The target is an NAD(P)H-binding protein from Peribacillus.

Target sequence: MDKNGAIKLVDAAKKNGIERFVMLSSFGSDNPEQAQEGMRHYLEAKHDADEYLKASELTYTIVRPVTLTNEQAIGKIFADEKVDHTNKSIPRTDVAAVLAQSVIEEKTFNKTFKIFSGTLRIKEALNNI

Starting nanobody, numbered sequentially along its chain: EVQLLESGGGLVQPGGSLRLSCAASGRTFNTLLMGWFRQAPGKGREFVATIVVERGTTYYGDSVKGRFTISRDNSKNTAYLQMNSLRAEDTAVYYCAALADLRLGSVANLIYTYWGQGTQVTVSS

The two are predicted to dock like this:
């Protein structure tokens, strides 16, 4: 989804009185200038969407996953606001579970964090951010 | 493309029970989450429950925890919401939702990419 698409969705949520907003972003969207040439424009758009959401009055959560895989979910992740580099990946179903938990998990309210496969159950990982 | 069809809504007395069904059809093999949301008159859409398809893990909104149970029949691509001990404040249109085709940049209540048309539940004497 491009920057304009994300901005329109945030604006529609505000207009319709939606208060809770969970967004899937990308691991590198906090530093798009460090991305390889082919990814920089994509990550810049994600960064701008992230910042637009943060500037809103919505109770947001922004999840920045590493590379997604189709491997079997393990239900265990690592989550942290600041991770500079990793070669890890994460199954799509584990990302989906993080998004689902984040809807109701107050520790993720107004937080932006990165995730990858790890050793903690999802609820435990989210409570440590 | 995933299509969702809710059924099982209706009128019920306080303290009663209803079971909602959500049948998924189309390209359902990539479905990661199925869930339920509701919208009462004059209110925003509220999260009710979600099930993680692969692992069966469930999540509930605070207002329904302990009274509602989400489950899924993998062989029928159908999610169910068992609603027990119903109260007047449970009156709402209930929407089934599904997350398939997970994409970076997906957004809140919009992480669910497919939605049903809704089924009315009315709890009244």
């Amino acid at each position: 989804m491009d920057k304009n698409g994300a901005i329109k969705l945030v604006d529609a949520a505000k207009k319709n009185g939606i208060e809770r907003f969970v967004m899937l972003s990308s691991f590198g969207s906090d530093n798009p200038e460090q991305a390889q040439e082919g990814m920089r424009h994509y990550l810049e758009a994600k960064h701008d969407a992230d910042e637009y959401l943060k500037a809103s009055e919505l109770t947001y959560t922004i999840v920045r996953p590493v590379t997604l895989t189709n491997e079997q979910a393990i239900g265990k992740i690592f989550a942290d606001e600041k991770v500079d580099h990793t070669n890890k990946s994460i199954p799509r179903t584990d990302v989906a579970a993080v998004l689902a938990q984040s809807v109701i998990e107050e520790k993720t309210f107004n937080k932006t964090f990165k995730i990858f496969s790890g050793t903690l159950r999802i609820k435990e990982a989210l409570n440590n951010i | 493309e995933v299509q969702l069809l809710e059924s099982g809504g209706g009128l019920v007395q306080p303290g009663g029970s209803l079971r909602l069904s959500c049948a998924a059809s189309g390209r359902t093999f990539n479905t990661l989450l199925m869930g339920w949301f509701r919208q009462a008159p004059g209110k925003g859409r509220e999260f009710v429950a979600t099930i993680v398809v692969e692992r069966g893990t469930t999540y509930y909104g605070d207002s329904v925890k302990g009274r509602f149970t989400i489950s899924r029949d993998n062989s029928k691509n159908t999610a169910y919401l068992q609603m027990n001990s119903l109260r007047a404040e449970d009156t709402a249109v209930y929407y089934c939702a599904a997350l398939a085709d997970l994409r970076l940049g997906s957004v809140a209540n919009l992480i669910y990419t497919y939605w049903g048309q809704g089924t009315q539940v009315t709890v009244s004497s």

All structures and binding effects described here were computed, not measured.

## Step 1: Positions 33, 107 and 110

We began by giving the binder valine in place of Leu33, tyrosine in place of Val107 and tryptophan in place of Leu110. Leu33 had rested on target Ala96 and Ala100; the others had grazed target Met23 and Leu9, respectively.

The variant ranked far lower than the starting design, our first baseline, and had no reliable pose. Two bulky rings may have crowded the interface.

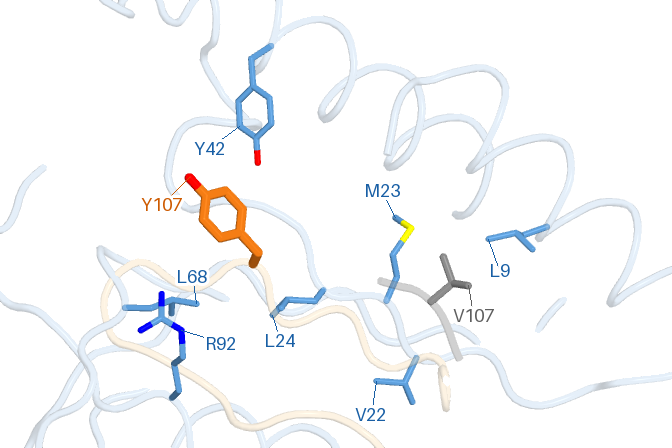
Tyrosine in place of Val107, overlaid on the earlier pose near target Met23 and Tyr42, with the old side chain gray, the new orange and the target blue. Throughout, dashed lines are the polar contacts of just the one model drawn; a bond that most other predictions lack is treated as absent in the text.

## Step 2: Two CDR3 leucines

Next came isoleucine in place of binder Leu99, which had touched target Ala96, and phenylalanine in place of Leu102, which had nestled among target Leu24, Leu68, Arg92 and Val95.

The calculation strongly disfavored the pair and could not place the binder confidently. Both mutations stayed hydrophobic, suggesting that shape mattered.

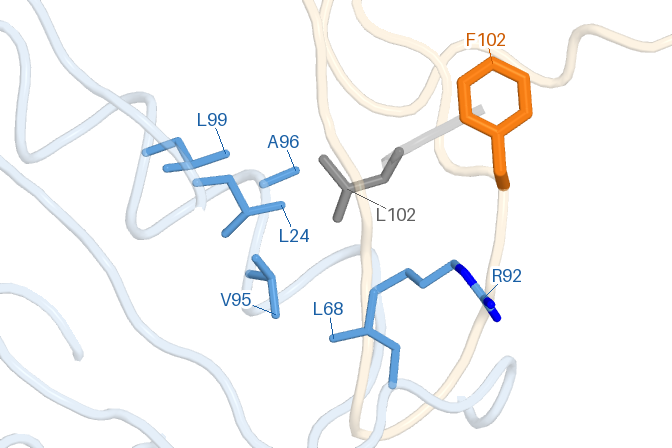
Phenylalanine in place of Leu102, overlaid on the earlier pose beside target Leu24, Leu68 and Arg92.

## Step 3: Positions 59, 108 and 111

This step put aspartate in place of Tyr59, isoleucine in place of Ala108 and valine in place of Ile111. Tyr59 had covered target Ala100, Gln101 and Ile104, Ala108 had brushed target Met23, and Ile111 had met target Leu99.

Predicted binding was much worse, with no dependable pose. Putting a charge against a largely nonpolar patch was one plausible cause.

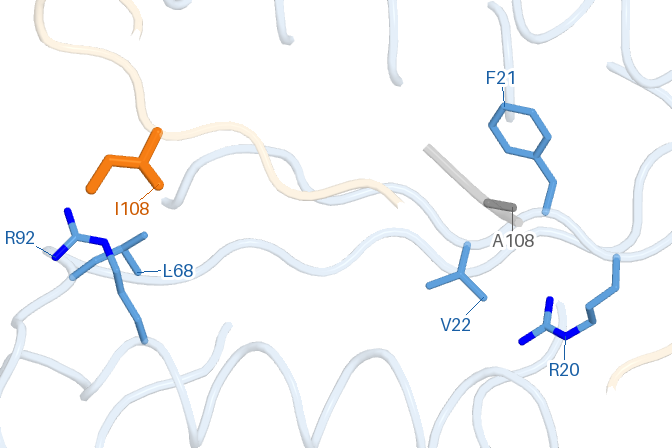
Isoleucine in place of Ala108, overlaid on the earlier pose near target Phe21 and Val22.

## Step 4: A ring in CDR2

What about tryptophan in place of Tyr59 alone, against the target helix bearing Ala100, Gln101 and Ile104?

It was predicted to be very harmful, and the pose became uncertain. The larger ring probably did not fit.

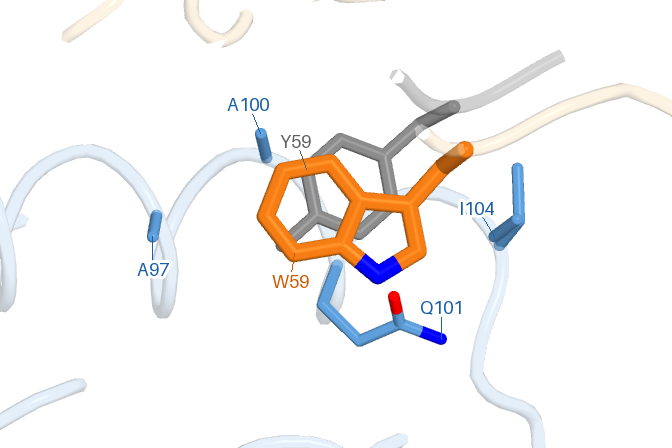
Tryptophan in place of Tyr59, with target Ala100, Gln101 and Ile104.

## Step 5: The start of CDR3

Another single mutation put threonine in place of binder Leu99, which had leaned on target Ala96.

By the model, this variant was far less likely to bind, and no clear pose emerged. Threonine branches close to the backbone, which might have disturbed the loop.

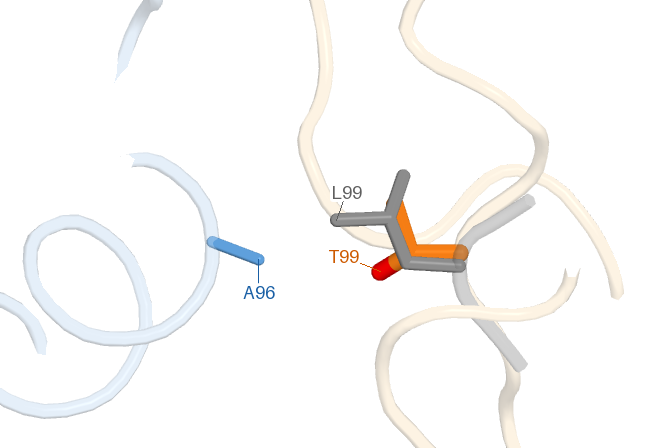
Threonine in place of binder Leu99, beside target Ala96.

## Step 6: Positions 54, 102 and 109

The binder received tyrosine in place of Glu54, phenylalanine in place of Leu102 and leucine in place of Asn109. Glu54 had hydrogen-bonded to target Thr93 and the Ala73 backbone. Leu102 had occupied its mostly hydrophobic niche, while Asn109 had lacked a steady partner.

This ranked far lower, without a trustworthy pose. Lost hydrogen bonds or crowding by Phe102, shared with step 2, could have been responsible.

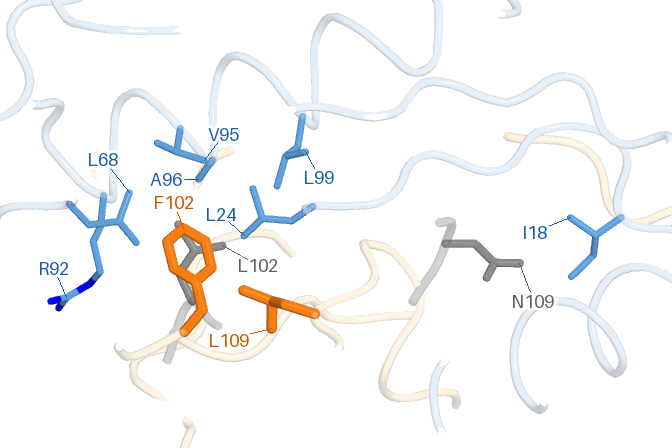
Phenylalanine in place of Leu102 and leucine in place of Asn109, with target Ile18, Leu24 and Arg92.

## Step 7: Positions 55, 103 and 109

Then came isoleucine in place of Arg55, aspartate in place of Arg103 and glycine in place of Asn109. Arg55, in CDR2, had hydrogen-bonded to the target's Ala73 backbone. In CDR3, Arg103 had skimmed target Leu24, and Asn109 had made no lasting contact.

The calculation favored this trio, which became the baseline. Ile55 only grazed target Ala73, Asp103 had no steady partner, Gly109 brushed target Phe21 and Val22, and binder Leu99 left target Ala96. These contacts hardly explained the gain, though shedding positive charge near target Arg92 may have helped.

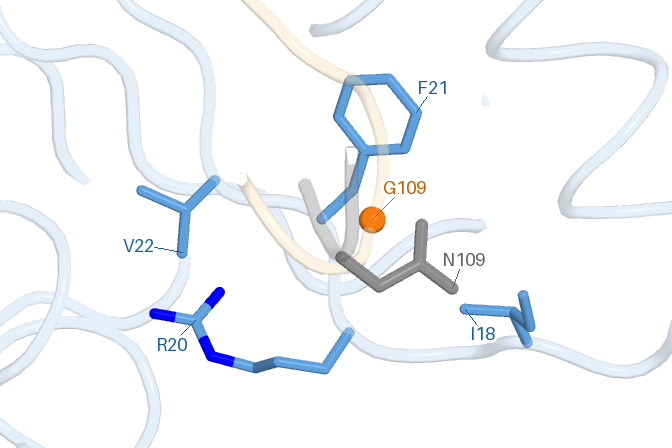
Glycine in place of Asn109, near target Phe21 and Val22.

## Step 8: Position 32

In CDR1, we saw aspartate in place of Leu32, which had lain against target Arg92 and Ala96.

The mutation was predicted to be helpful and joined the baseline. Asp32 formed a salt bridge with target Arg92. With nothing else mutated, pairing with that positive charge was the likely benefit.

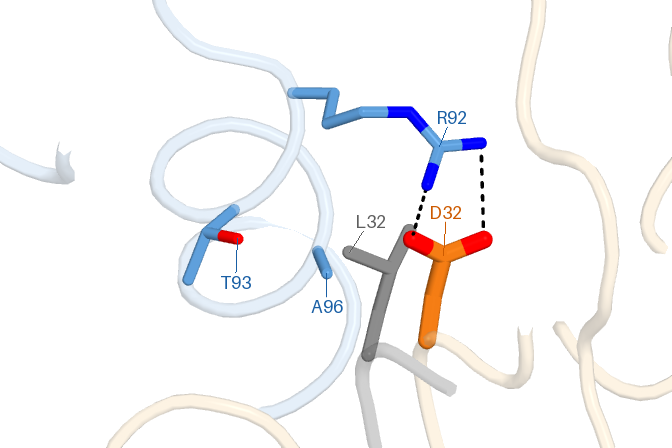
Aspartate in place of Leu32, with target Arg92, Thr93 and Ala96.

## Step 9: Positions 107 and 110

CDR3 took alanine in place of Val107, which had lightly touched target Met1 and Lys46, and valine in place of Leu110, which had skimmed target Phe21 and Val22.

The pair was predicted to be harmless but no improvement, so the baseline stayed. Ala107 settled against target Leu24, and Val110 against target Leu9 and Phe21. This stretch apparently tolerated smaller nonpolar residues.

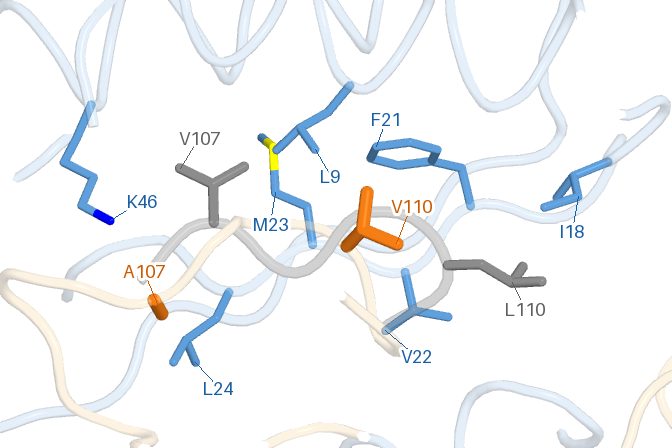
Alanine in place of Val107 and valine in place of Leu110, with target Leu9, Phe21 and Leu24.

## Step 10: Three CDR2 positions

Here we had tryptophan in place of Val52, threonine in place of Glu54 and histidine in place of Ile55. Val52 had sat on target Ala97; the other two had contacted target Thr93, with Glu54 supplying a hydrogen bond.

The combination was strongly disfavored and could not be placed reliably. Tryptophan may have been too large beside the helix, or the hydrogen bond may have been missed.

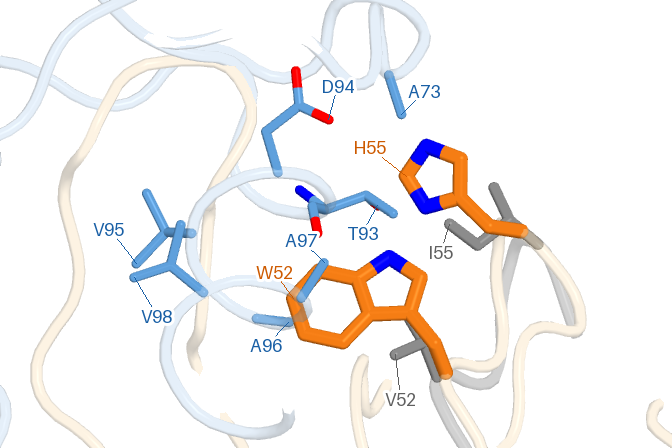
Tryptophan in place of Val52 and histidine in place of Ile55, overlaid on the earlier pose near target Thr93 and Ala97.

## Step 11: Positions 59 and 99

This step paired glycine in place of Tyr59 with tyrosine in place of binder Leu99. Tyr59 had spanned target Ala100, Gln101 and Ile104, while the leucine had just reached the target's own Leu99.

The variant ranked lower and was dropped. Gly59 merely brushed target Ile104, and Tyr99 grazed target Leu24 and Leu99. Binder Val52 gained target Ala96, while Leu33 lost target Ala100. Removing the ring at 59 probably cost useful packing.

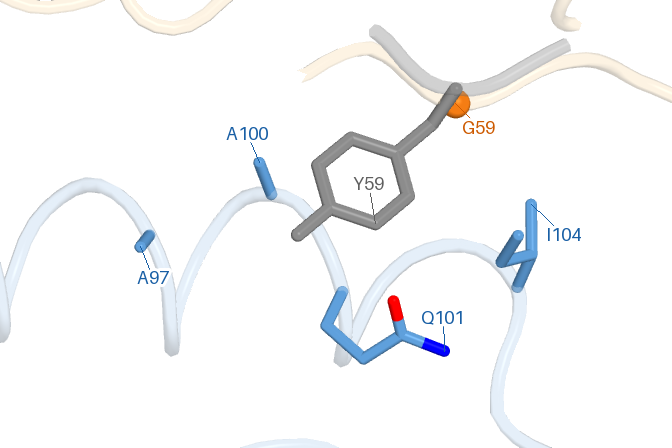
Glycine in place of Tyr59, with target Ala100, Gln101 and Ile104.

## Step 12: Positions 31 and 99

Next were isoleucine in place of Thr31, a CDR1 residue without steady contacts, and proline in place of binder Leu99, which had lightly touched target Leu99.

The design was predicted to bind better and became the baseline. Neither new residue held onto the target, but their neighbors changed. Binder Asp101 gained a salt bridge to target Arg92, Val52 reached target Ala96, and Leu102 traded target Leu68 and Arg92 for target Leu99. Leu33 lost target Ala100. Proline may have steadied CDR3 in a useful shape, although neither mutation was tested alone.

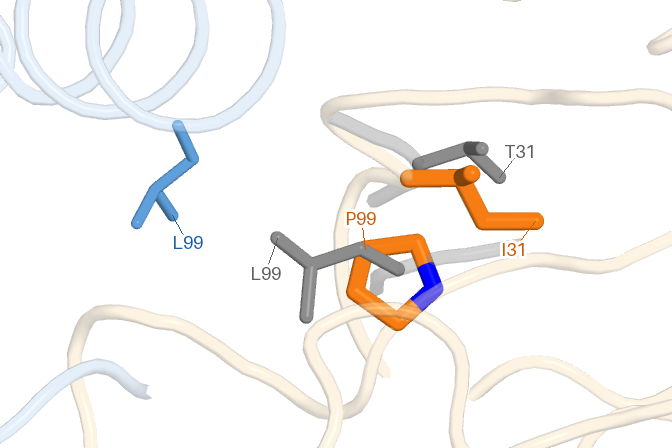
Proline in place of binder Leu99 and isoleucine in place of Thr31, with target Leu99.

## Step 13: Positions 32, 33 and 101

The binder now took asparagine in place of Asp32, isoleucine in place of Leu33 and glutamate in place of Asp101. Both aspartates had formed salt bridges with target Arg92, and Leu33 had touched target Ala96.

Together these were predicted to be very harmful. Ile33 kept its contact, but both bridges vanished, the pose shifted, and framework Arg45 lost contacts with target Asn16 and Gly17. Both charge and side-chain length may matter around target Arg92.

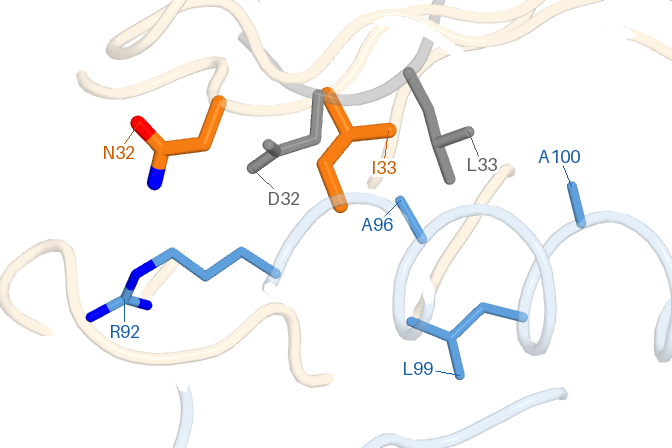
Isoleucine in place of Leu33 and asparagine in place of Asp32, with target Arg92 and Ala96.

## Step 14: Position 103

Then we had lysine in place of Asp103, which by now also lay against target Arg92 and formed a salt bridge with it.

The variant ranked about the same and was not kept. Lys103 found no stable partner, while binder Val107 picked up target Met1. This bridge seemed dispensable, perhaps because Asp32 and Asp101 remained.

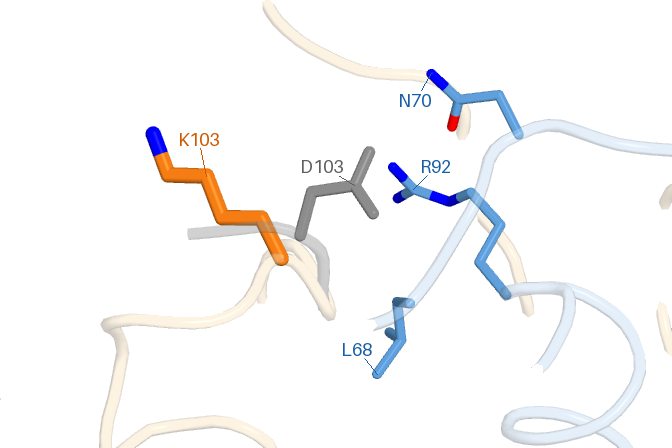
Lysine in place of Asp103, near target Leu68, Asn70 and Arg92.

## Step 15: Position 59

This mutation put leucine in place of Tyr59, whose ring had still covered target Ala100, Gln101 and Ile104.

By the model, binding became far less likely. Leu59 touched the same residues, although binder Val52 lost target Ala96. Tyrosine's flat ring or hydroxyl presumably offered a fit that hydrophobicity alone could not.

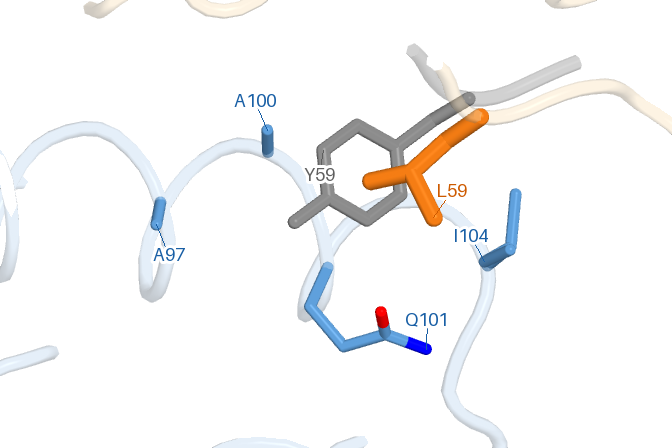
Leucine in place of Tyr59, with target Ala100, Gln101 and Ile104.

## Step 16: Positions 32, 103 and 107

Three aromatics arrived: tryptophan in place of Asp32, and tyrosine in place of both Asp103 and Val107. The aspartates had paired with target Arg92, and Val107 had grazed target Asp2 and Lys46.

The calculation strongly disfavored them. Trp32 lay on target Ala96 and Leu99, Tyr103 scarcely reached target Arg92, and Tyr107 met target Met1 and Tyr42, with a backbone hydrogen bond to the latter. Binder Leu33, Gln39 and Thr50 lost contacts. The added packing apparently could not repay those losses and the missing salt bridges.

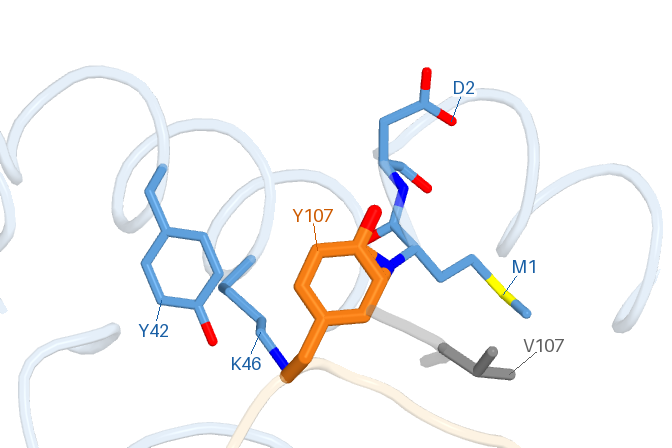
Tyrosine in place of Val107 near target Met1 and Tyr42, with the old binder overlaid on the new pose.

## Step 17: Positions 32 and 109

This step put leucine in place of Asp32, a partner of target Arg92, and aspartate in place of Gly109, which had skimmed target Leu9 and the Phe21 to Leu24 strand.

The variant was predicted to bind much worse. Leu32 rested on target Arg92 and Ala96, and Asp109 made a backbone hydrogen bond with target Leu24, but the salt bridges from binder positions 32 and 101 were gone. Step 8 suggested that losing Asp32 contributed, though replacing glycine may also have hurt.

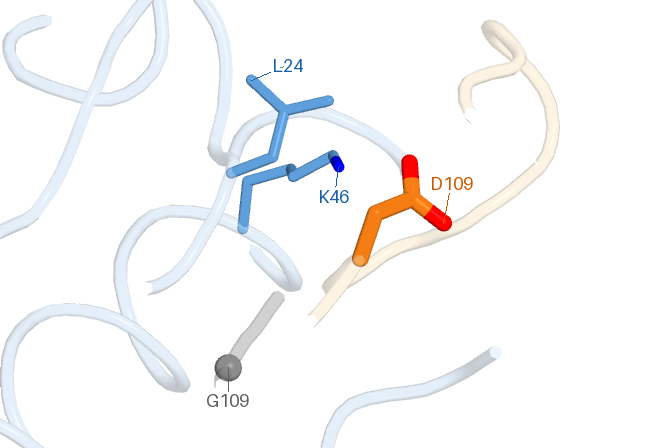
Aspartate in place of Gly109 near target Leu24 and Lys46, with the old binder overlaid on the new pose.

## What this target wants

The best design came from step 12 and ranked far higher than the start. It carried Ile31, Asp32, Ile55, Pro99, Asp103 and Gly109, and its predicted interface was confident.

Final sequence: EVQLLESGGGLVQPGGSLRLSCAASGRTFNIDLMGWFRQAPGKGREFVATIVVEIGTTYYGDSVKGRFTISRDNSKNTAYLQMNSLRAEDTAVYYCAAPADLDLGSVAGLIYTYWGQGTQVTVSS

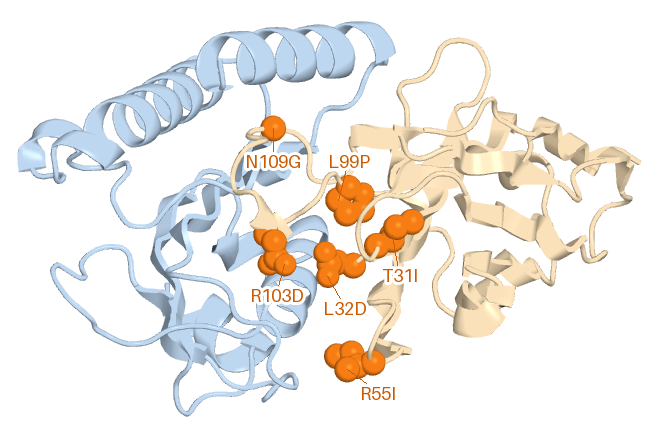
The final complex, with the target pale blue, the binder pale orange and the mutated side chains as orange spheres.

The predictions favored negative charge around target Arg92, most clearly aspartate at binder position 32, probably supported by Asp101. Asp103 was replaceable.

Along the target helix, they favored tyrosine at 59 over tryptophan or leucine. The best design also kept compact nonpolar Leu33 and Val52 against the target's alanines, Glu54 hydrogen-bonded to target Thr93, and framework Phe47 on target Val103 and Ile104. Hydrophobic Leu102, Leu110 and Ile111 lined the target strand, with Ile111 bonding backbone to backbone with target Val22. Framework Gln39, Arg45 and Trp115 held the target's Asn16 to Ile18 stretch.

Pro99 and Gly109 were favored only within combinations, possibly for loop shape. The predictions argued against giving up Asp32 or Tyr59, against threonine at binder position 99 and, with less certainty because the mutations came in groups, against bulky aromatics at 52, 102 and 107.